User: How does a small helical binder grip a surface where greasy side chains sit among arginines and asparagines? It has to cover the former while satisfying the latter. My target is a phage head closure protein from Eubacteriales.

Target: MRVSRLNHRVTIQRYAEYEDDHGISREGWVDLKTVWCSMNNLYGKEYWEAKQYSAENTIEFVIRYNACKDLSVNGYRLKQGNRLFNITSIDNVQYNNEMLKIKAIEVIA

Starting 81-residue minibinder: HIRRKIRRTIRKIRRVRRQIRRLRRAIRRGSPGIQALVRRINRQEEEQGFDNPADLLDYLEEYLADLLATLADRLAELAAQ

Here is the predicted structure of the unmutated complex.
């Protein structure tokens, strides 16, 4: 199996409540950590399967399994510079706890 | 077999620690051979393609943290058997 190059950085955000400098409760996306990843467009069978649901613009990120503890589809998103990505799936590659494959759709607005 | 997985993880940890030590030394000394070292480490680590020695070092440190977490999990699994 081809191993992806983990030569991009991506920031993982969590939706959370926090208290601002004035003691006021706020909520929003906060940065948890920035990790090395690969980034690829879908291609072949995956591209055509995603196209049936208008999700062909999905980006596939690969990170180390332990790069972000408790990562899930709900309450997390990815940020790279000004680009934001909503996570649609997370797979433990080959069920071996080494790599996570994260599919995400860029927020365009 | 969990014991075999533990041995593999330990070997990877030893390799990555050695790479980190050599790369830190080369960065600190301004070694003229540093780009050759970077290319060699990239090949050894699943054909990674880092150009910047500092980026490669940061990547290796992240990978080491991942390997140590994996080792801890596998040791806990062994202890539960």
């Amino acid at each position: 199996m081809r191993v992806s190059r983990l030569n991009h950085r991506v920031t993982i955000q969590r939706y959370a409540e926090y208290e601002d400098d004035h003691g006021i409760s706020r909520e929003g996306w906060v940065d948890l950590k920035t990790v090395w990843c690969s980034m690829n467009n879908l291609y072949g069978k995956e591209y055509w399967e995603a196209k049936q649901y208008s999700a062909e613009n999905t980006i596939e990120f690969v990170i180390r399994y332990n790069a972000c503890k408790d990562l899930s589809v709900n309450g997390y998103r990815l940020k790279q510079g000004n680009r934001l990505f909503n996570i649609t799936s997370i797979d433990n590659v080959q069920y071996n706890n080494e790599m996570l494959k994260i599919k995400a759709i860029e927020v365009i607005a | 077999h969990i014991r075999r997985k533990i041995r593999r993880t330990i070997r990877k940890i030893r390799r990555v620690r050695r790479q980190i030590r050599r790369l830190r030394r080369a960065i600190r000394r301004g070694s003229p051979g540093i780009q050759a070292l970077v290319r060699r480490i990239n090949r050894q680590e699943e054909e990674q393609g880092f150009d910047n020695p500092a980026d490669l070092l940061d990547y290796l440190e992240e990978y080491l943290a991942d390997l140590l977490a994996t080792l801890a999990d596998r040791l806990a699994e062994l202890a539960a058997q």

Model: This binder lays a loop and its third helix against the target's strands and loops, mixing packing with polar contacts. All structures and binding effects here are computed predictions, not laboratory measurements.

User: In the binder's loop, E47 hydrogen-bonds through its backbone to target R5. Would dropping E47→R from my panel mean missing a better binder?

Model: No, predicted binding is about the same, so the starting design remains the baseline. Arginine keeps that bond, which needs no particular side chain.

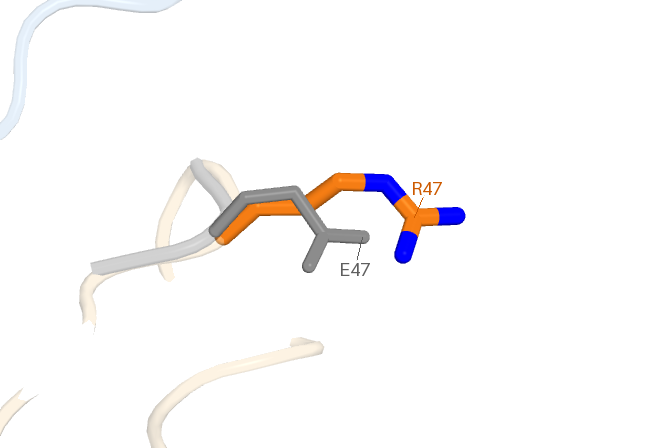
E47→R, with the old side chain gray and the new one orange; target residues, blue in close-ups, are too distant to appear here. These views use one predicted model apiece and draw its polar contacts as dashes; the description keeps to bonds found in a majority of the models.

User: Does E47→N, at that same contact with target R5, improve complementarity?

Model: No, modelled binding is essentially unchanged. Asparagine finds no steady partner and binder E46 leaves target V3, suggesting that position 47 contributes little in this arrangement.

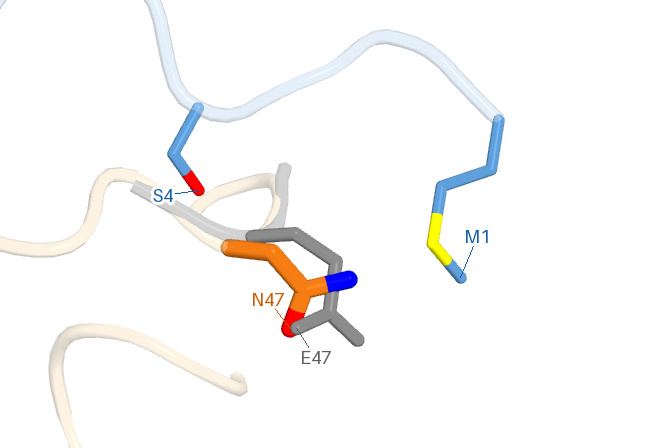
E47→N beside target M1 and S4.

User: Binder loop residue F50 rests against target N7 and W36. Does F50→L enhance affinity?

Model: Yes, predicted affinity is enhanced, and this becomes the baseline. Leucine keeps both partners, while binder E46 loses target V3 and binder Q48 loses target S4 and R5. The smaller side chain may fit more comfortably, but the contacts don't explain the gain.

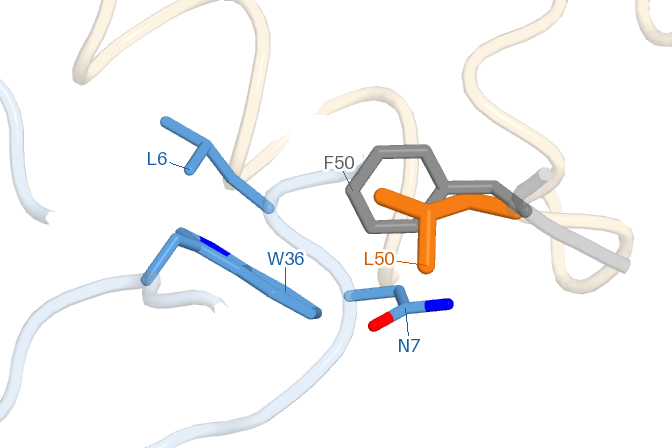
F50→L with target L6, N7 and W36.

User: Its neighbor G49 has no steady target contact. Should I prioritize G49→D?

Model: Yes, computed binding rises, and the mutation joins the baseline. Aspartate lies against target R5 and N7 and hydrogen-bonds to N7, probably supplying a polar foothold that glycine lacks.

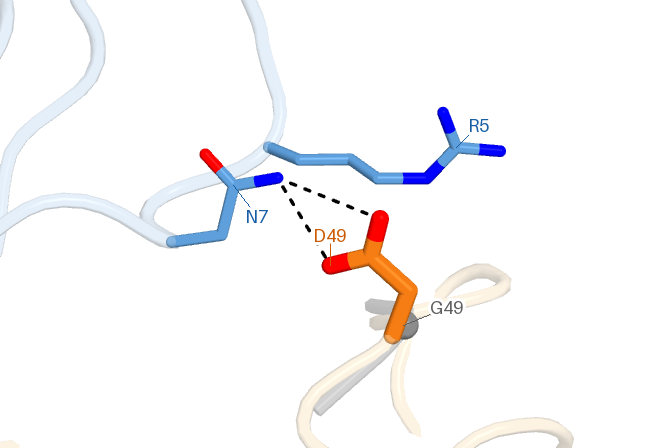
G49→D with target R5 and N7.

User: Binder E47 bonds to target R5, and binder Q48 to the backbone of target L6. Is E47→R with Q48→A going to bind worse?

Model: No, it is predicted to bind better, and both are carried forward. R47 packs against target V3, L6 and M99, hydrogen-bonds to the S4 backbone, and pairs backbone to backbone with L6. The backbones of binder A48 and E46 bond to target R5. Binder E46 also regains target V3, while binder D49 stops packing against target N7.

The loop seems to reseat itself. E47→R alone is neutral in the starting design, so it may need its altered neighbors, but this trial cannot divide the credit.

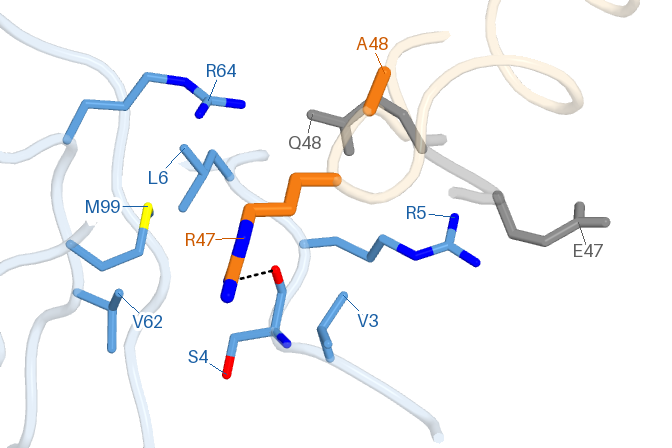
E47→R and Q48→A, with the old binder overlaid on the new pose, near target V3, S4, R5, L6 and M99.

User: On binder helix 3, T70 hydrogen-bonds to target N66. Is T70→Q an upgrade or a downgrade?

Model: Neither; the prediction is a sideways move, so T70 stays. Glutamine only grazes target N66, N97 and E98, suggesting that the original bond is dispensable.

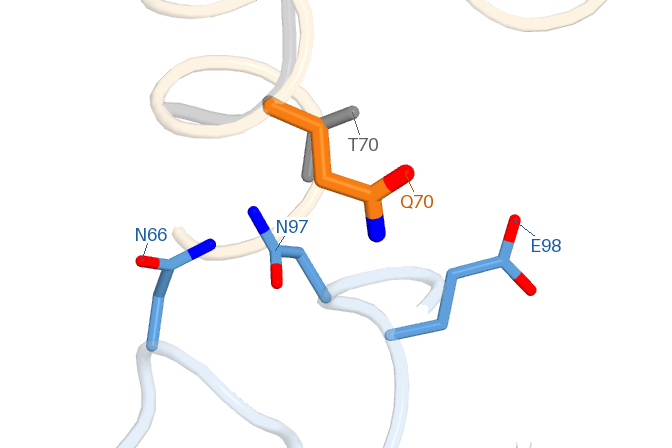
T70→Q with target N66, N97 and E98.

User: A65, on the same helix, has no steady target partner. Would I miss a better binder by skipping A65→E?

Model: No, expected binding is similar, and the baseline holds. Glutamate doesn't engage the target either, which probably explains it.

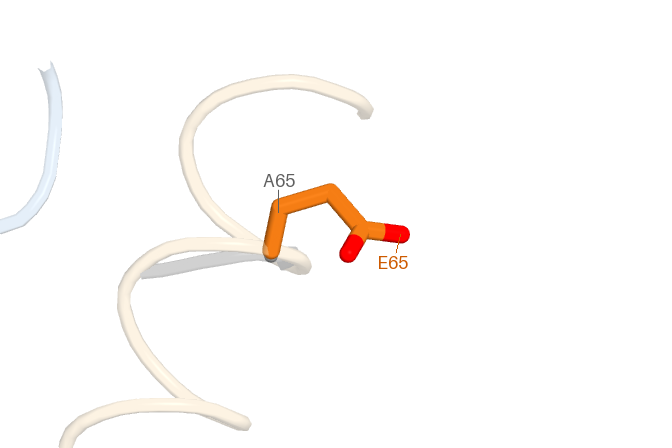
A65→E, with no target residue near enough to draw.

User: K12, on binder helix 1, also lacks a steady contact. Does K12→R improve the interface?

Model: No, predicted binding hardly changes, so K12 stays. Arginine does form a salt bridge with target E98, but the cost of shedding water from both charges may offset it.

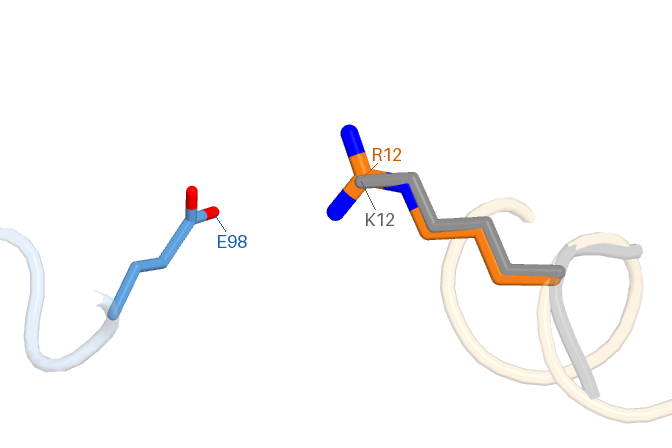
K12→R with target E98.

User: Binder R47 touches target V3, L6 and M99 and bonds to the S4 and L6 backbones. Does R47→L raise affinity over the baseline?

Model: No, modelled affinity is diminished. Leucine retains the target L6 and M99 contacts but loses V3 and S4, and binder E46 also loses target V3. A shorter, purely hydrophobic side chain apparently does only part of arginine's job.

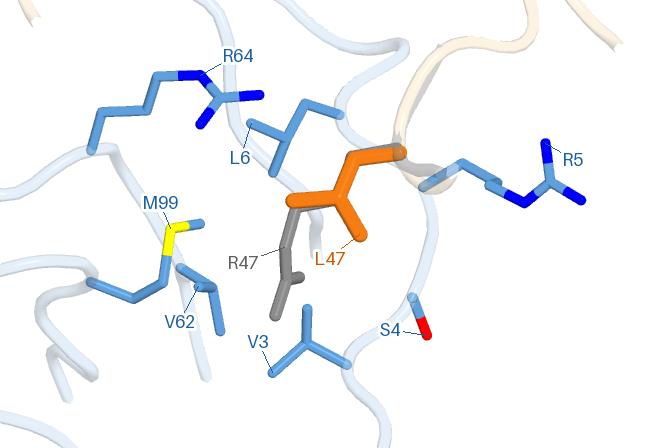
R47→L among target V3, S4, L6 and M99.

User: Should I prioritize R47→Y, putting a ring where arginine meets those same residues?

Model: No, deprioritize it; predicted binding falls. Tyrosine keeps and loses the same contacts as leucine, so bulk and a hydroxyl seem a poor substitute for arginine's flexible chain and charged tip.

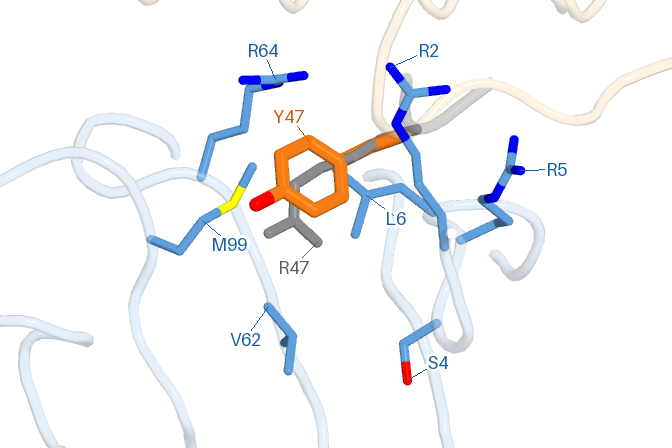
R47→Y among target S4, R5, L6 and M99.

User: Binder D55, on helix 3, leans on target W36. Is D55→L, paired with R47→H at the target's V3, L6 and M99 patch, going to bind worse?

Model: Yes, it is predicted to bind worse, so neither is kept. Histidine reproduces arginine's contacts and leucine still meets target W36, leaving the decline unexplained by contacts. Losing either charge could matter, but the two mutations aren't separated.

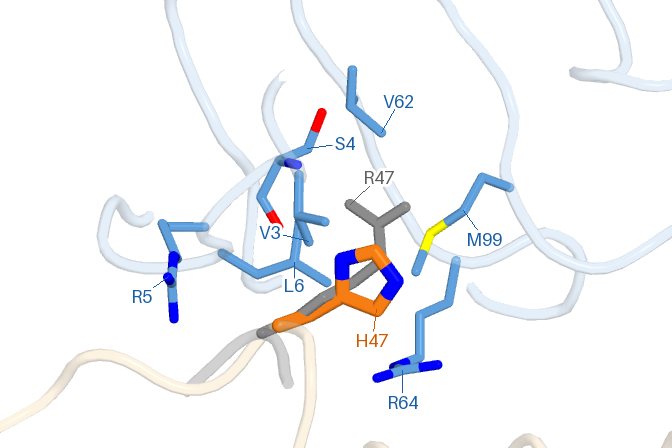
R47→H among target V3, S4, L6 and M99.

User: E62, on binder helix 3, packs against target V35 and W36 and hydrogen-bonds to the W36 backbone. Is E62→T an upgrade or a downgrade?

Model: A predicted downgrade, so E62 stays. Threonine merely brushes target W36 and is probably too short to reach its backbone.

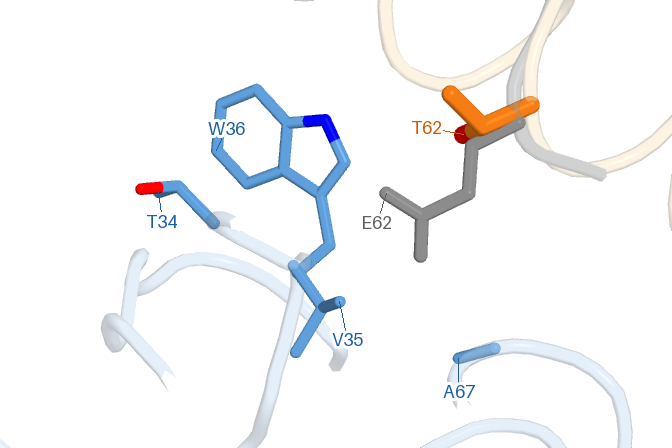
E62→T with target T34, V35 and W36.

User: I'm tempted to drop R47→Q, which replaces the arginine against target V3, S4, L6 and M99. Would I miss a better binder?

Model: No, drop it; computed binding declines. Glutamine keeps target V3 and the L6 backbone bond and adds a hydrogen bond to target R64, but loses the S4 bond and the packing against L6 and M99. Arginine's combination of reach and charge may be what suits this spot.

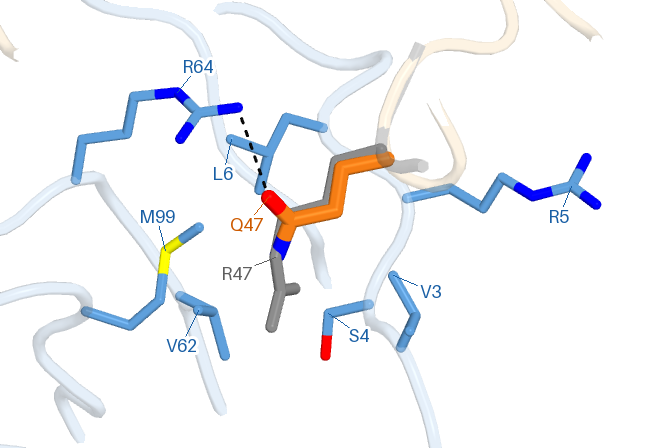
R47→Q among target V3, L6, R64 and M99.

User: On binder helix 3, D55 touches target W36, while Y59 packs against target L6 and W36 and hydrogen-bonds to target R64. Does D55→T with Y59→L enhance affinity?

Model: No, predicted affinity is greatly diminished, and the baseline stands. The binder can no longer be placed reliably, so its new contacts are unknown. Losing the aromatic ring is a plausible cause, though D55→T may contribute.

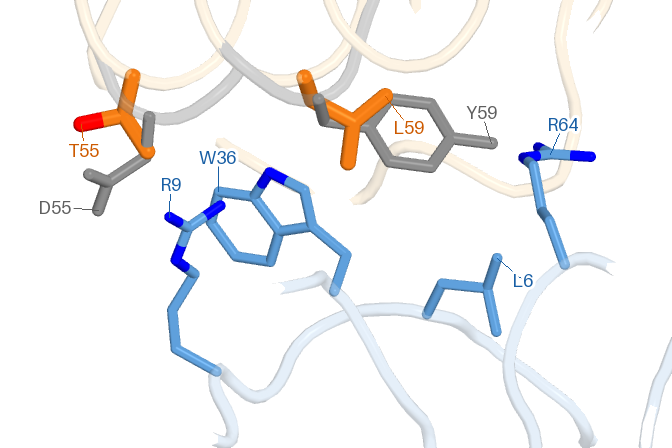
Y59→L and D55→T with target L6, R9, W36 and R64.

User: Further along, binder D66 packs against target R64 and N66 and hydrogen-bonds to the latter, which binder A69 also touches. Should I prioritize D66→T with A69→S?

Model: There's no particular reason to; modelled binding is about level, and neither is adopted. Threonine packs against target R64, N66 and A67, and serine still meets N66. The lost hydrogen bonds may be worth little, or the new packing may compensate.

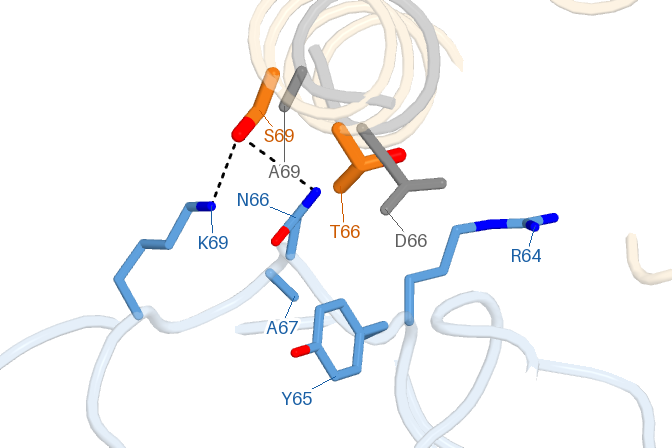
D66→T and A69→S with target R64, N66 and A67.

User: Binder Y59 contacts target L6, W36 and R64, and binder T70 bonds to target N66. Is Y59→F with T70→Q going to bind worse?

Model: No, about equally in the prediction, so the baseline is unchanged. Phenylalanine keeps target L6 and W36 without the R64 bond, glutamine again makes only glancing contact, and binder D66 stops packing against target N66. Since T70→Q alone is neutral, the tyrosine hydroxyl appears expendable.

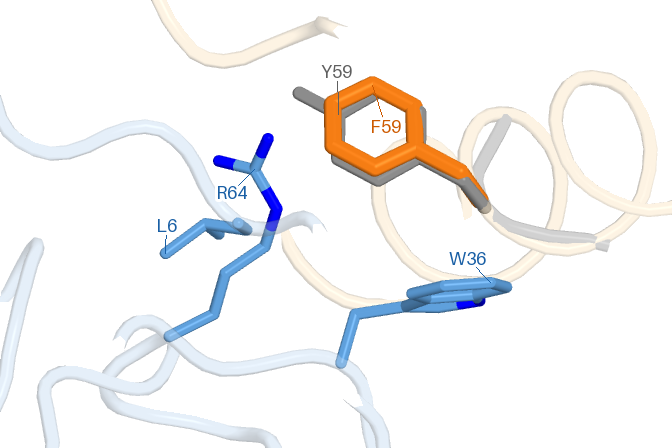
Y59→F with target L6, W36 and R64.

User: Binder A69 sits against target N66. Is A69→L an upgrade or a downgrade?

Model: Neither; expected binding is comparable, and A69 stays. Leucine meets the same polar residue, which probably offers little reward for extra hydrocarbon.

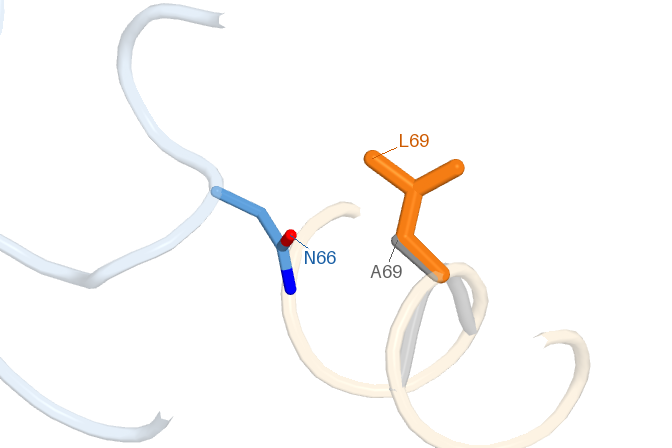
A69→L with target N66.

User: Which design is best overall?

Model: The baseline carrying E47→R, Q48→A, G49→D and F50→L. It is predicted to bind far better than the start, with a confidently modelled interface.

Its sequence: HIRRKIRRTIRKIRRVRRQIRRLRRAIRRGSPGIQALVRRINRQEERADLDNPADLLDYLEEYLADLLATLADRLAELAAQ

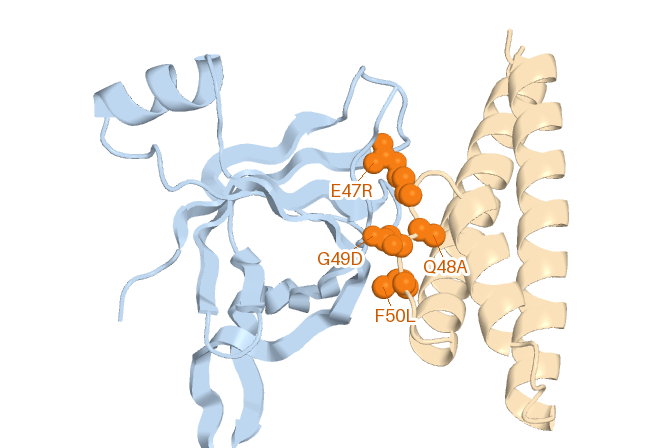
The whole final complex, with the target pale blue, the binder pale orange and side chains that differ from the start as orange spheres.

User: What does this target want from a binder?

Model: The predictions favor a loop fitted along target V3 to N7, partly through backbone hydrogen bonds. They prefer arginine at binder 47, alongside alanine at 48, reaching target V3, L6 and M99. Aspartate does better than glycine at binder 49, beside target R5 and N7, and leucine does better than phenylalanine at binder 50, against target N7 and W36.

On helix 3, they favor keeping an aromatic ring at 59 over target L6 and W36, and glutamate at 62 to reach the W36 backbone. Binder D58 forms a salt bridge with target R9, though no trial tests its importance. The mutations at binder 12, 65, 66, 69 and 70 make little predicted difference.

The predictions argue against replacing binder R47 with leucine, tyrosine or glutamine, or shortening E62 to threonine. They also disfavor R47→H with D55→L and, most strongly, D55→T with Y59→L.